The binder covers a surface of the DUF433 domain-containing protein that is built from both helices and loops. Tryptophan, methionine and phenylalanine side chains form a nonpolar patch bordered by acidic residues, while nearby loops present arginines, lysines and another phenylalanine. The binder is an 82-residue minibinder that meets this surface mainly with its third and fourth helices.

Target sequence: MIEYKAIIKRNPNKRFGKPCVRDTRITVFDVLGWLASGMTIDEIIDDFPELTVDDIKACLAYAADREHKIQHAS

Starting binder sequence: PSEAARKAKAAVALVPKDKDAAIKAFNDLFDEQVRLLGGSPEAKNIADSFKRLIRVGIERMPNGVEELASYAVSQFEELKAQ

Computed backbone of the complex, before any changes:
Amino acid sequence: MIEYKAIIKRNPNKRFGKPCVRDTRITVFDVLGWLASGMTIDEIIDDFPELTVDDIKACLAYAADREHKIQHAS
Amino acid sequence: PSEAARKAKAAVALVPKDKDAAIKAFNDLFDEQVRLLGGSPEAKNIADSFKRLIRVGIERMPNGVEELASYAVSQFEELKAQ
């Protein structure tokens, strides 16, 4: 299990306080949106070589820990 | 608002109209900011980061581009105040 707390950091002066990967300017939400748009991990790292596979897994672990419960549709 | 902020706002407005024009406008804006800051390594680092973030944002997540642009301009303006 990837320990995201060592990788995902908040800084109020970066990206308006959004959770970022290490000391980069890349947010968790950037990575999740890129994956959702159809980018592969390899394509993401090609564009952002400062990221590793573990960094991308940390973004996923962060999102999973925040859990969304859909109680009822109405 | 600064000239950089006005140019960034104009480039954001291009995103839904012409993505290639928007990308070029952001690249040109960031190159100009690097020149105004004397080609400093810090300015080049900021420009490189935001050129990549904004290009991929325009291509994949266009609704987030305005926030990226605002943050990028603020980083260049902070350097100028040094």

All structures and binding outcomes described here are computed, and none has been measured.

In the starting design, binder helix 3 lays L53 and V56 against target W34 and F48, while its R52 and R55 form salt bridges with target E50 and D47. Binder N45, S49 and F50 gather around target R25. On helix 4, binder E67 and Y71 face the target loop running from K14 to K18. This design is the first running best.

Round 1 introduces M61→E, in the loop between binder helices 3 and 4, and the modelled interface deteriorates sharply. The methionine rests against target G33, whereas the glutamate variant cannot be placed on the target with confidence. A glycine offers no side chain to pair with a carboxylate, so the cost may lie in drawing a charge out of water without compensation. M61 stays.

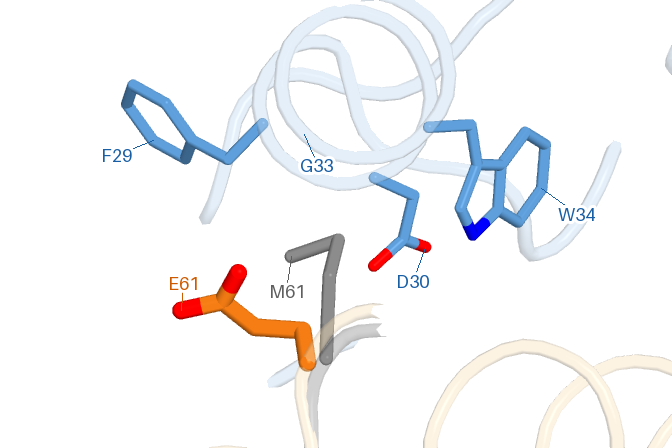
M61→E overlaid on the earlier design's pose, with the old side chain in gray, the new one in orange and target F29, D30, G33 and W34 in blue. Throughout, dashed lines are the polar contacts of just the one model drawn; the discussion ignores those that don't recur across predictions.

Round 2 makes Q75→E on helix 4, which is predicted to be beneficial. The glutamine has no lasting contact with the target. The glutamate lies against target K14 and R25, hydrogen-bonds to the backbone of R15 and forms a salt bridge with R25, suggesting that a negative charge suits these basic loops. Elsewhere, binder R60 gains a salt bridge to target E43, and some hydrogen bonds from helix 3 are lost. This variant becomes the running best.

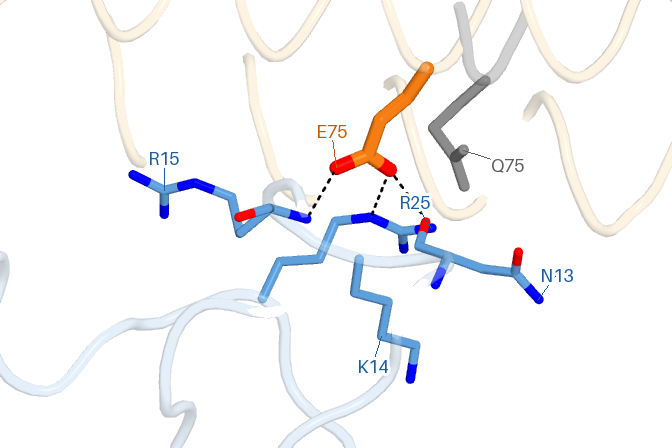
Q75→E with target N13, K14, R15 and R25.

With V56→S on helix 3 in round 3, predicted affinity decreases steeply. The valine touches target W34, M39, D47 and F48, but the serine reaches only F48, and binder R55 loses its salt bridge to target D47. A small hydroxyl-bearing side chain is probably a poor substitute for a branched hydrocarbon on this nonpolar patch. The valine is retained.

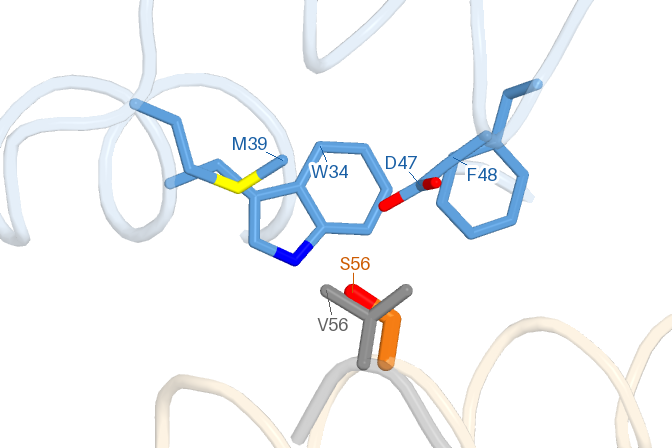
V56→S with target W34, M39, D47 and F48.

Round 4 tests E75→W on helix 4, and the mutation is predicted to be highly damaging. The tryptophan only grazes target R25, giving up the glutamate's salt bridge and its hydrogen bond to the backbone of target R15. Binder S49 and F50 also lose packing against target R25 and R15, respectively, so the bulky ring may disturb the fit beyond its own position. The running best keeps E75.

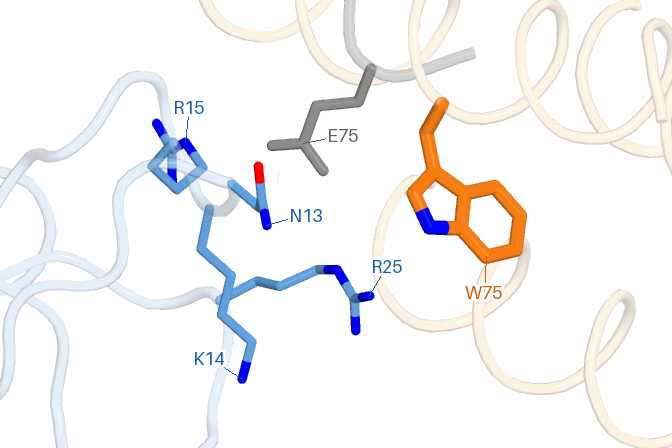
E75→W with target N13, K14, R15 and R25.

Round 5 combines I46→L/L68→Y, on helices 3 and 4, and the modelled interface deteriorates markedly. Both original residues make only marginal contact. The new leucine meets target R25, and the tyrosine lies against target R15 and D30, hydrogen-bonding to the latter. These gains do not explain the result. Binder S49 and F50 again lose packing on the target's arginines, which may signal crowding, but neither mutation can be singled out. Both are discarded.

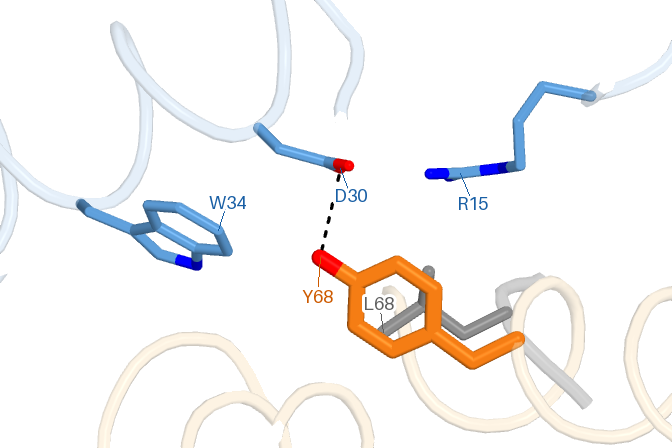
L68→Y with target R15, D30 and W34.

In round 6, V56→D/S74→W is predicted to be strongly deleterious. Beforehand, the valine sits on the nonpolar patch and the serine, on helix 4, touches target F16. Afterwards, no reliable binding geometry emerges. Given the result with serine at position 56, a charge pressed against target W34 and F48 is the likelier cause, although this round does not separate the mutations. Neither is kept.

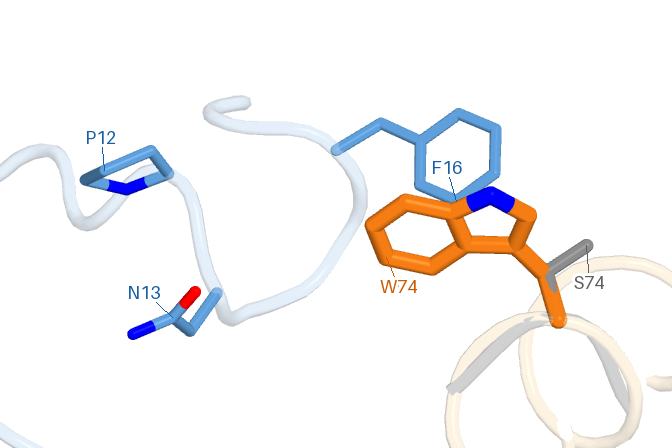
S74→W overlaid on the earlier design's pose, with target P12, N13 and F16.

Round 7 places M61→F/L68→W in the connecting loop and helix 4, and predicted affinity decreases greatly. The methionine, which in the running best touches target G33, W34 and S37, gives way to a ring against W34, S37 and M39. The tryptophan reaches target W34 and hydrogen-bonds to D30, which the leucine only brushed. Meanwhile, binder V56 loses contact with target W34 and M39. The added rings may together displace the valine from its patch, and the pair is dropped.

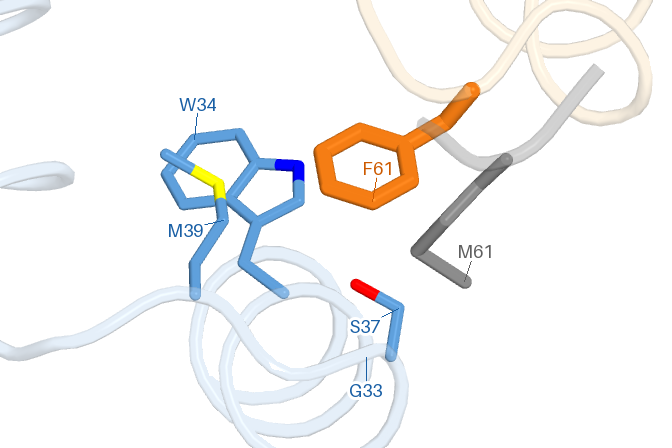
M61→F with target G33, W34, S37 and M39.

Round 8 reverses a charge on helix 3 with R60→E, a mutation predicted to be severely damaging. The arginine lies along target M39 and pairs with target E43, while the glutamate variant has no dependable bound pose. A plausible reason is repulsion, since the new carboxylate would sit near target E43 and D47. The running best is unchanged.

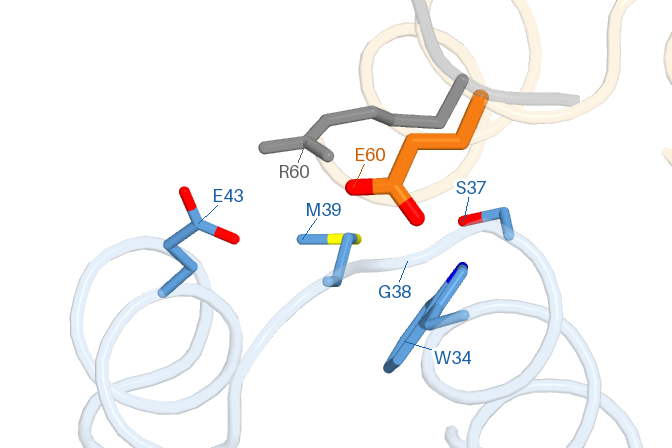
R60→E overlaid on the earlier design's pose, with target W34, S37, G38, M39 and E43.

Round 9 brings S49→D/Y71→E, on helices 3 and 4, and the modelled interface improves. The aspartate keeps the serine's contact with target R25 and adds a salt bridge to it, despite lying near the like charge of target E50. The glutamate preserves the tyrosine's packing against target R15 and F16, and replaces a hydrogen bond to K18 with salt bridges to R15 and K18. Binder E67 also pairs with target K18. Better charge matching with the basic loops probably accounts for the gain, though the credit cannot be divided. Both mutations join E75 in the running best.

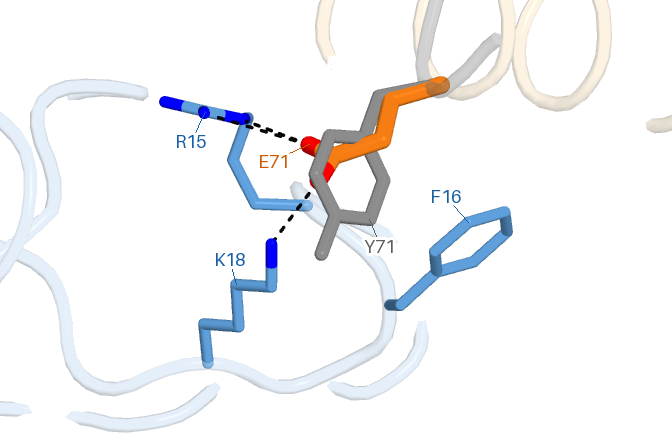
Y71→E with target R15, F16 and K18.

In round 10, E75→A on helix 4 is predicted to be neutral. Alanine gives up the glutamate's contacts with target K14, R15 and R25, so the contacts alone do not account for the outcome. With binder D49 now paired to target R25, the glutamate may have become redundant. The result also hints that tryptophan's earlier penalty involved its bulk, although the background differs. E75 is carried forward.

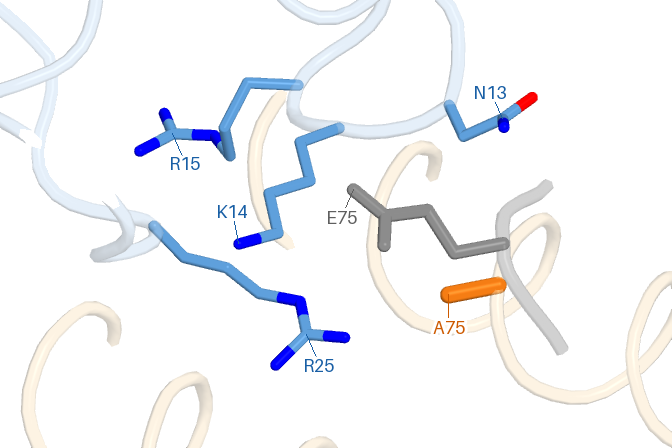
E75→A with target N13, K14, R15 and R25.

Round 11 tries R60→F on helix 3, and predicted affinity is essentially unchanged. The phenylalanine maintains contact with target M39 but cannot form the salt bridge to E43. That bridge therefore seems dispensable here, provided the side chain still covers the methionine and brings no negative charge. With no clear gain, R60 remains.

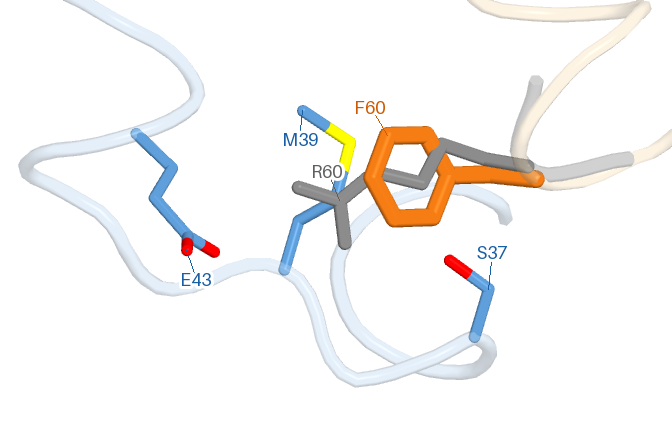
R60→F with target S37, M39 and E43.

The mutations of round 12, D49→Y/E67→W on helices 3 and 4, are predicted to be tolerated. The original salt bridges to target R25 and K18 disappear, and the tryptophan finds no stable partner. The tyrosine, however, spreads over target T24, R25, I26 and E50 and hydrogen-bonds to E50, while binder E42 and N45 take up polar contacts with target R25. Gains may offset losses, and the running best stands.

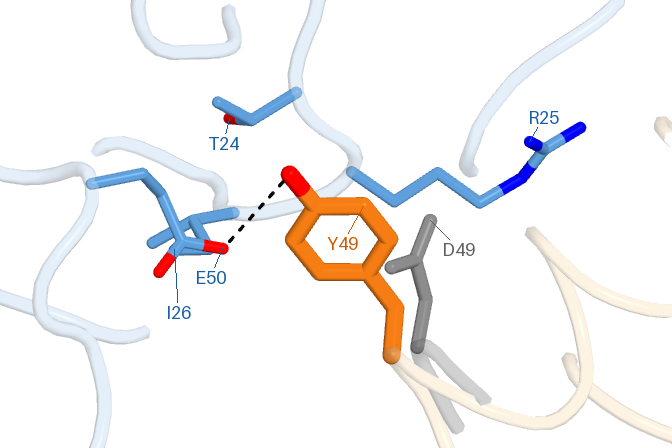
D49→Y with target T24, R25, I26 and E50.

Round 13 makes R52→Y/R60→Y on helix 3, and predicted affinity decreases. The tyrosines keep the arginines' respective contacts with target F48 and M39, but the salt bridges to target E50 and E43 are lost, as is that between binder R55 and target D47. Because position 60 accepts phenylalanine, suspicion falls on position 52, or on the combined loss of positive charge facing the acidic border. Both arginines are retained.

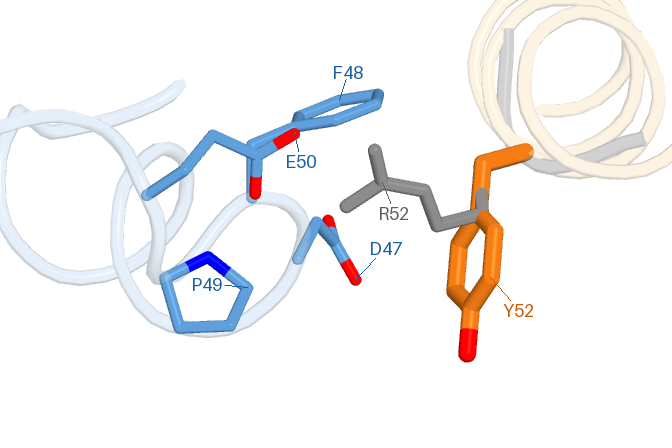
R52→Y with target D47, F48, P49 and E50.

Round 14 introduces L53→F on helix 3, and the modelled interface holds about level. The ring keeps the leucine's contacts with target W34 and F48 and extends to R15, R25 and I26. In exchange, binder F50 loses target R25 and binder V56 loses target D47. There appears to be room for a larger nonpolar group, but no net reward for it, and L53 stays.

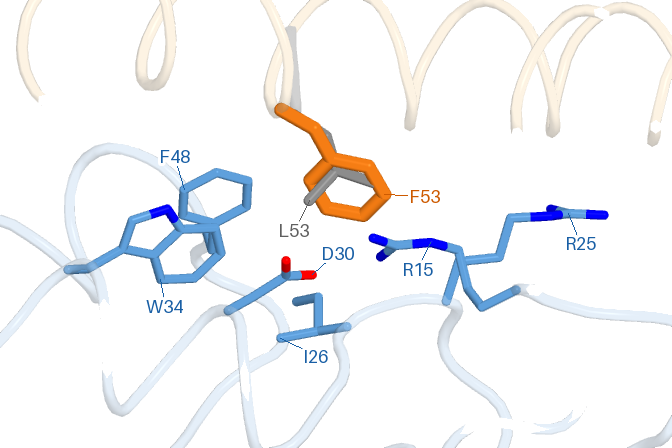
L53→F with target R15, R25, I26, D30, W34 and F48.

In round 15, the helix 4 pair E67→Q/S74→W is predicted to be neutral. Glutamine loses the salt bridge to target K18, perhaps at little cost because binder E71 also pairs with that lysine. Tryptophan keeps the serine's contact with target F16 and adds N13. Its acceptance here supports the inference that V56→D drove the result of round 6. Neither mutation is adopted.

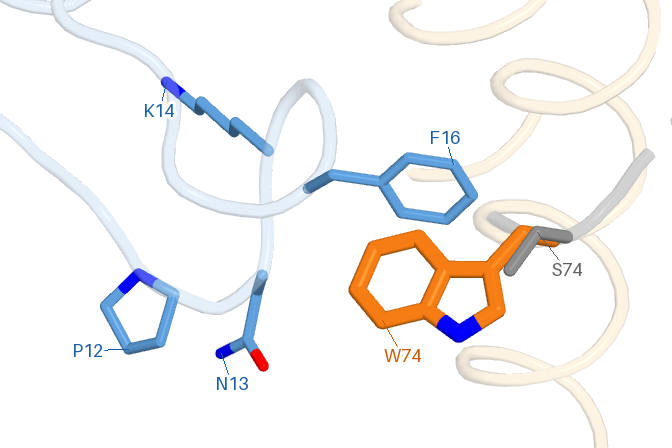
S74→W with target P12, N13, K14 and F16.

Round 16 tests L68→T/S74→Y, also on helix 4, with little change in predicted affinity. Threonine, like leucine, only skims target R15, and tyrosine takes over the serine's contact with target F16. Set beside rounds 5 and 7, this suggests that position 68 accommodates a small side chain more easily than an aromatic one, though it is never mutated alone. The running best remains as it was.

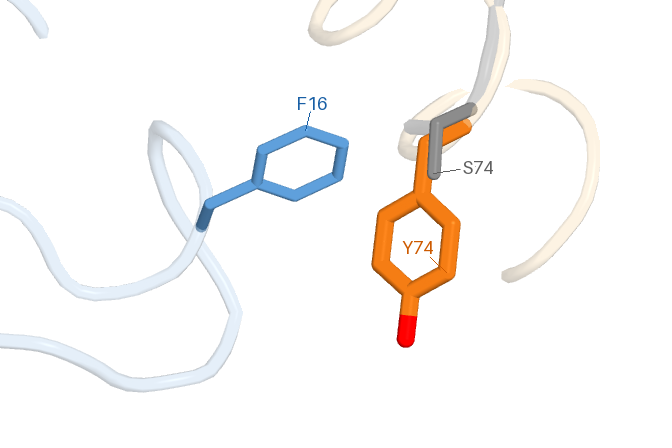
S74→Y with target F16.

Round 17 returns to helix 3 with R60→M, which is predicted to be tolerated. Methionine forgoes the salt bridge to target E43 and settles against target S37 and M39. As with phenylalanine, an uncharged side chain that packs here seems sufficient. The arginine is left in place.

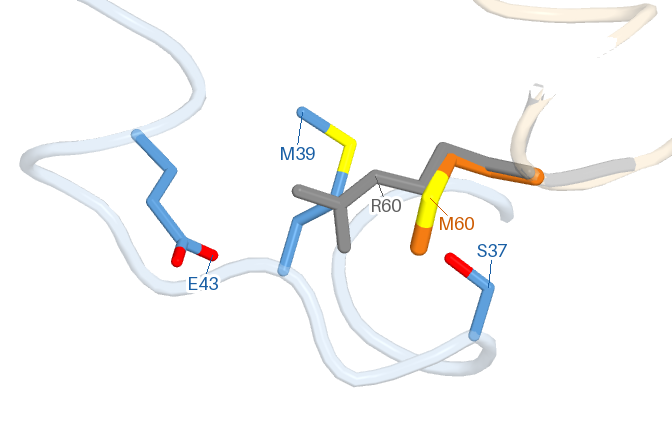
R60→M with target S37, M39 and E43.

With R60→Q/S74→G on helices 3 and 4 in round 18, the modelled interface neither clearly improves nor deteriorates. Glutamine retains contact with target M39 without the salt bridge. Glycine nearly loses touch with target F16, which binder E78 now contacts. Glutamine resembles glutamate in shape, so the contrast with round 8 points to charge as the earlier problem, with the caveat that other positions differ too. The pair is not carried forward.

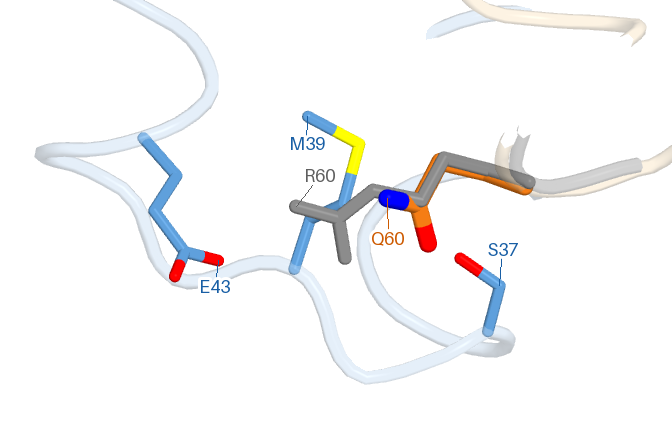
R60→Q with target S37, M39 and E43.

The overall best is the design from round 9, which carries S49→D/Y71→E/Q75→E. Its interface is modelled with confidence and is predicted to be far better than that of the starting design.

Final binder sequence: PSEAARKAKAAVALVPKDKDAAIKAFNDLFDEQVRLLGGSPEAKNIADDFKRLIRVGIERMPNGVEELASEAVSEFEELKAQ

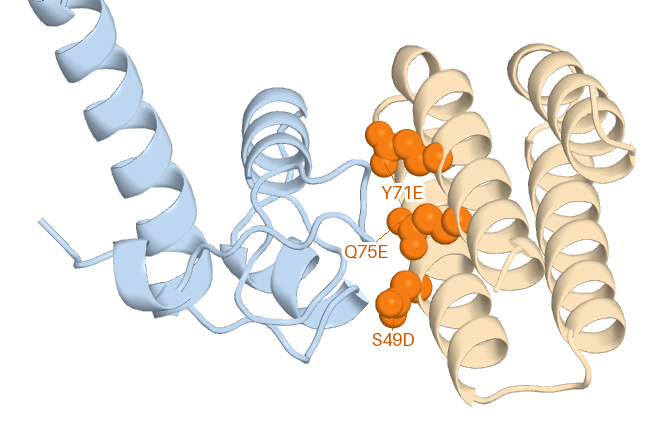
The whole final complex, with the target in pale blue, the binder in pale orange and the side chains that differ from the start as orange spheres.

For this target, the predictions favor a nonpolar core flanked by complementary charges. Binder V56 supplies a compact hydrophobic side chain against target W34, M39 and F48, supported by leucine or phenylalanine at position 53 and methionine at 61. Acidic residues at binder positions 49, 71 and 75 suit target R15, K18 and R25, although once this network is in place, the charge at 49, 67 or 75 appears replaceable. On the other flank, binder R52 and R55 match target E50 and D47. Binder position 60 accepts arginine, phenylalanine, methionine or glutamine against target M39, and position 74 accepts a wide range of sizes.

The predictions disfavor a small polar or acidic residue at binder position 56, a negative charge at 60 or 61, and tryptophan at 75. Less certainly, because the evidence comes from paired mutations, they also disfavor a large aromatic at 68 and the loss of arginine at 52. Larger side chains often add contacts on this surface, but the predicted gains come from placing carboxylates opposite the basic loops while leaving the nonpolar core intact.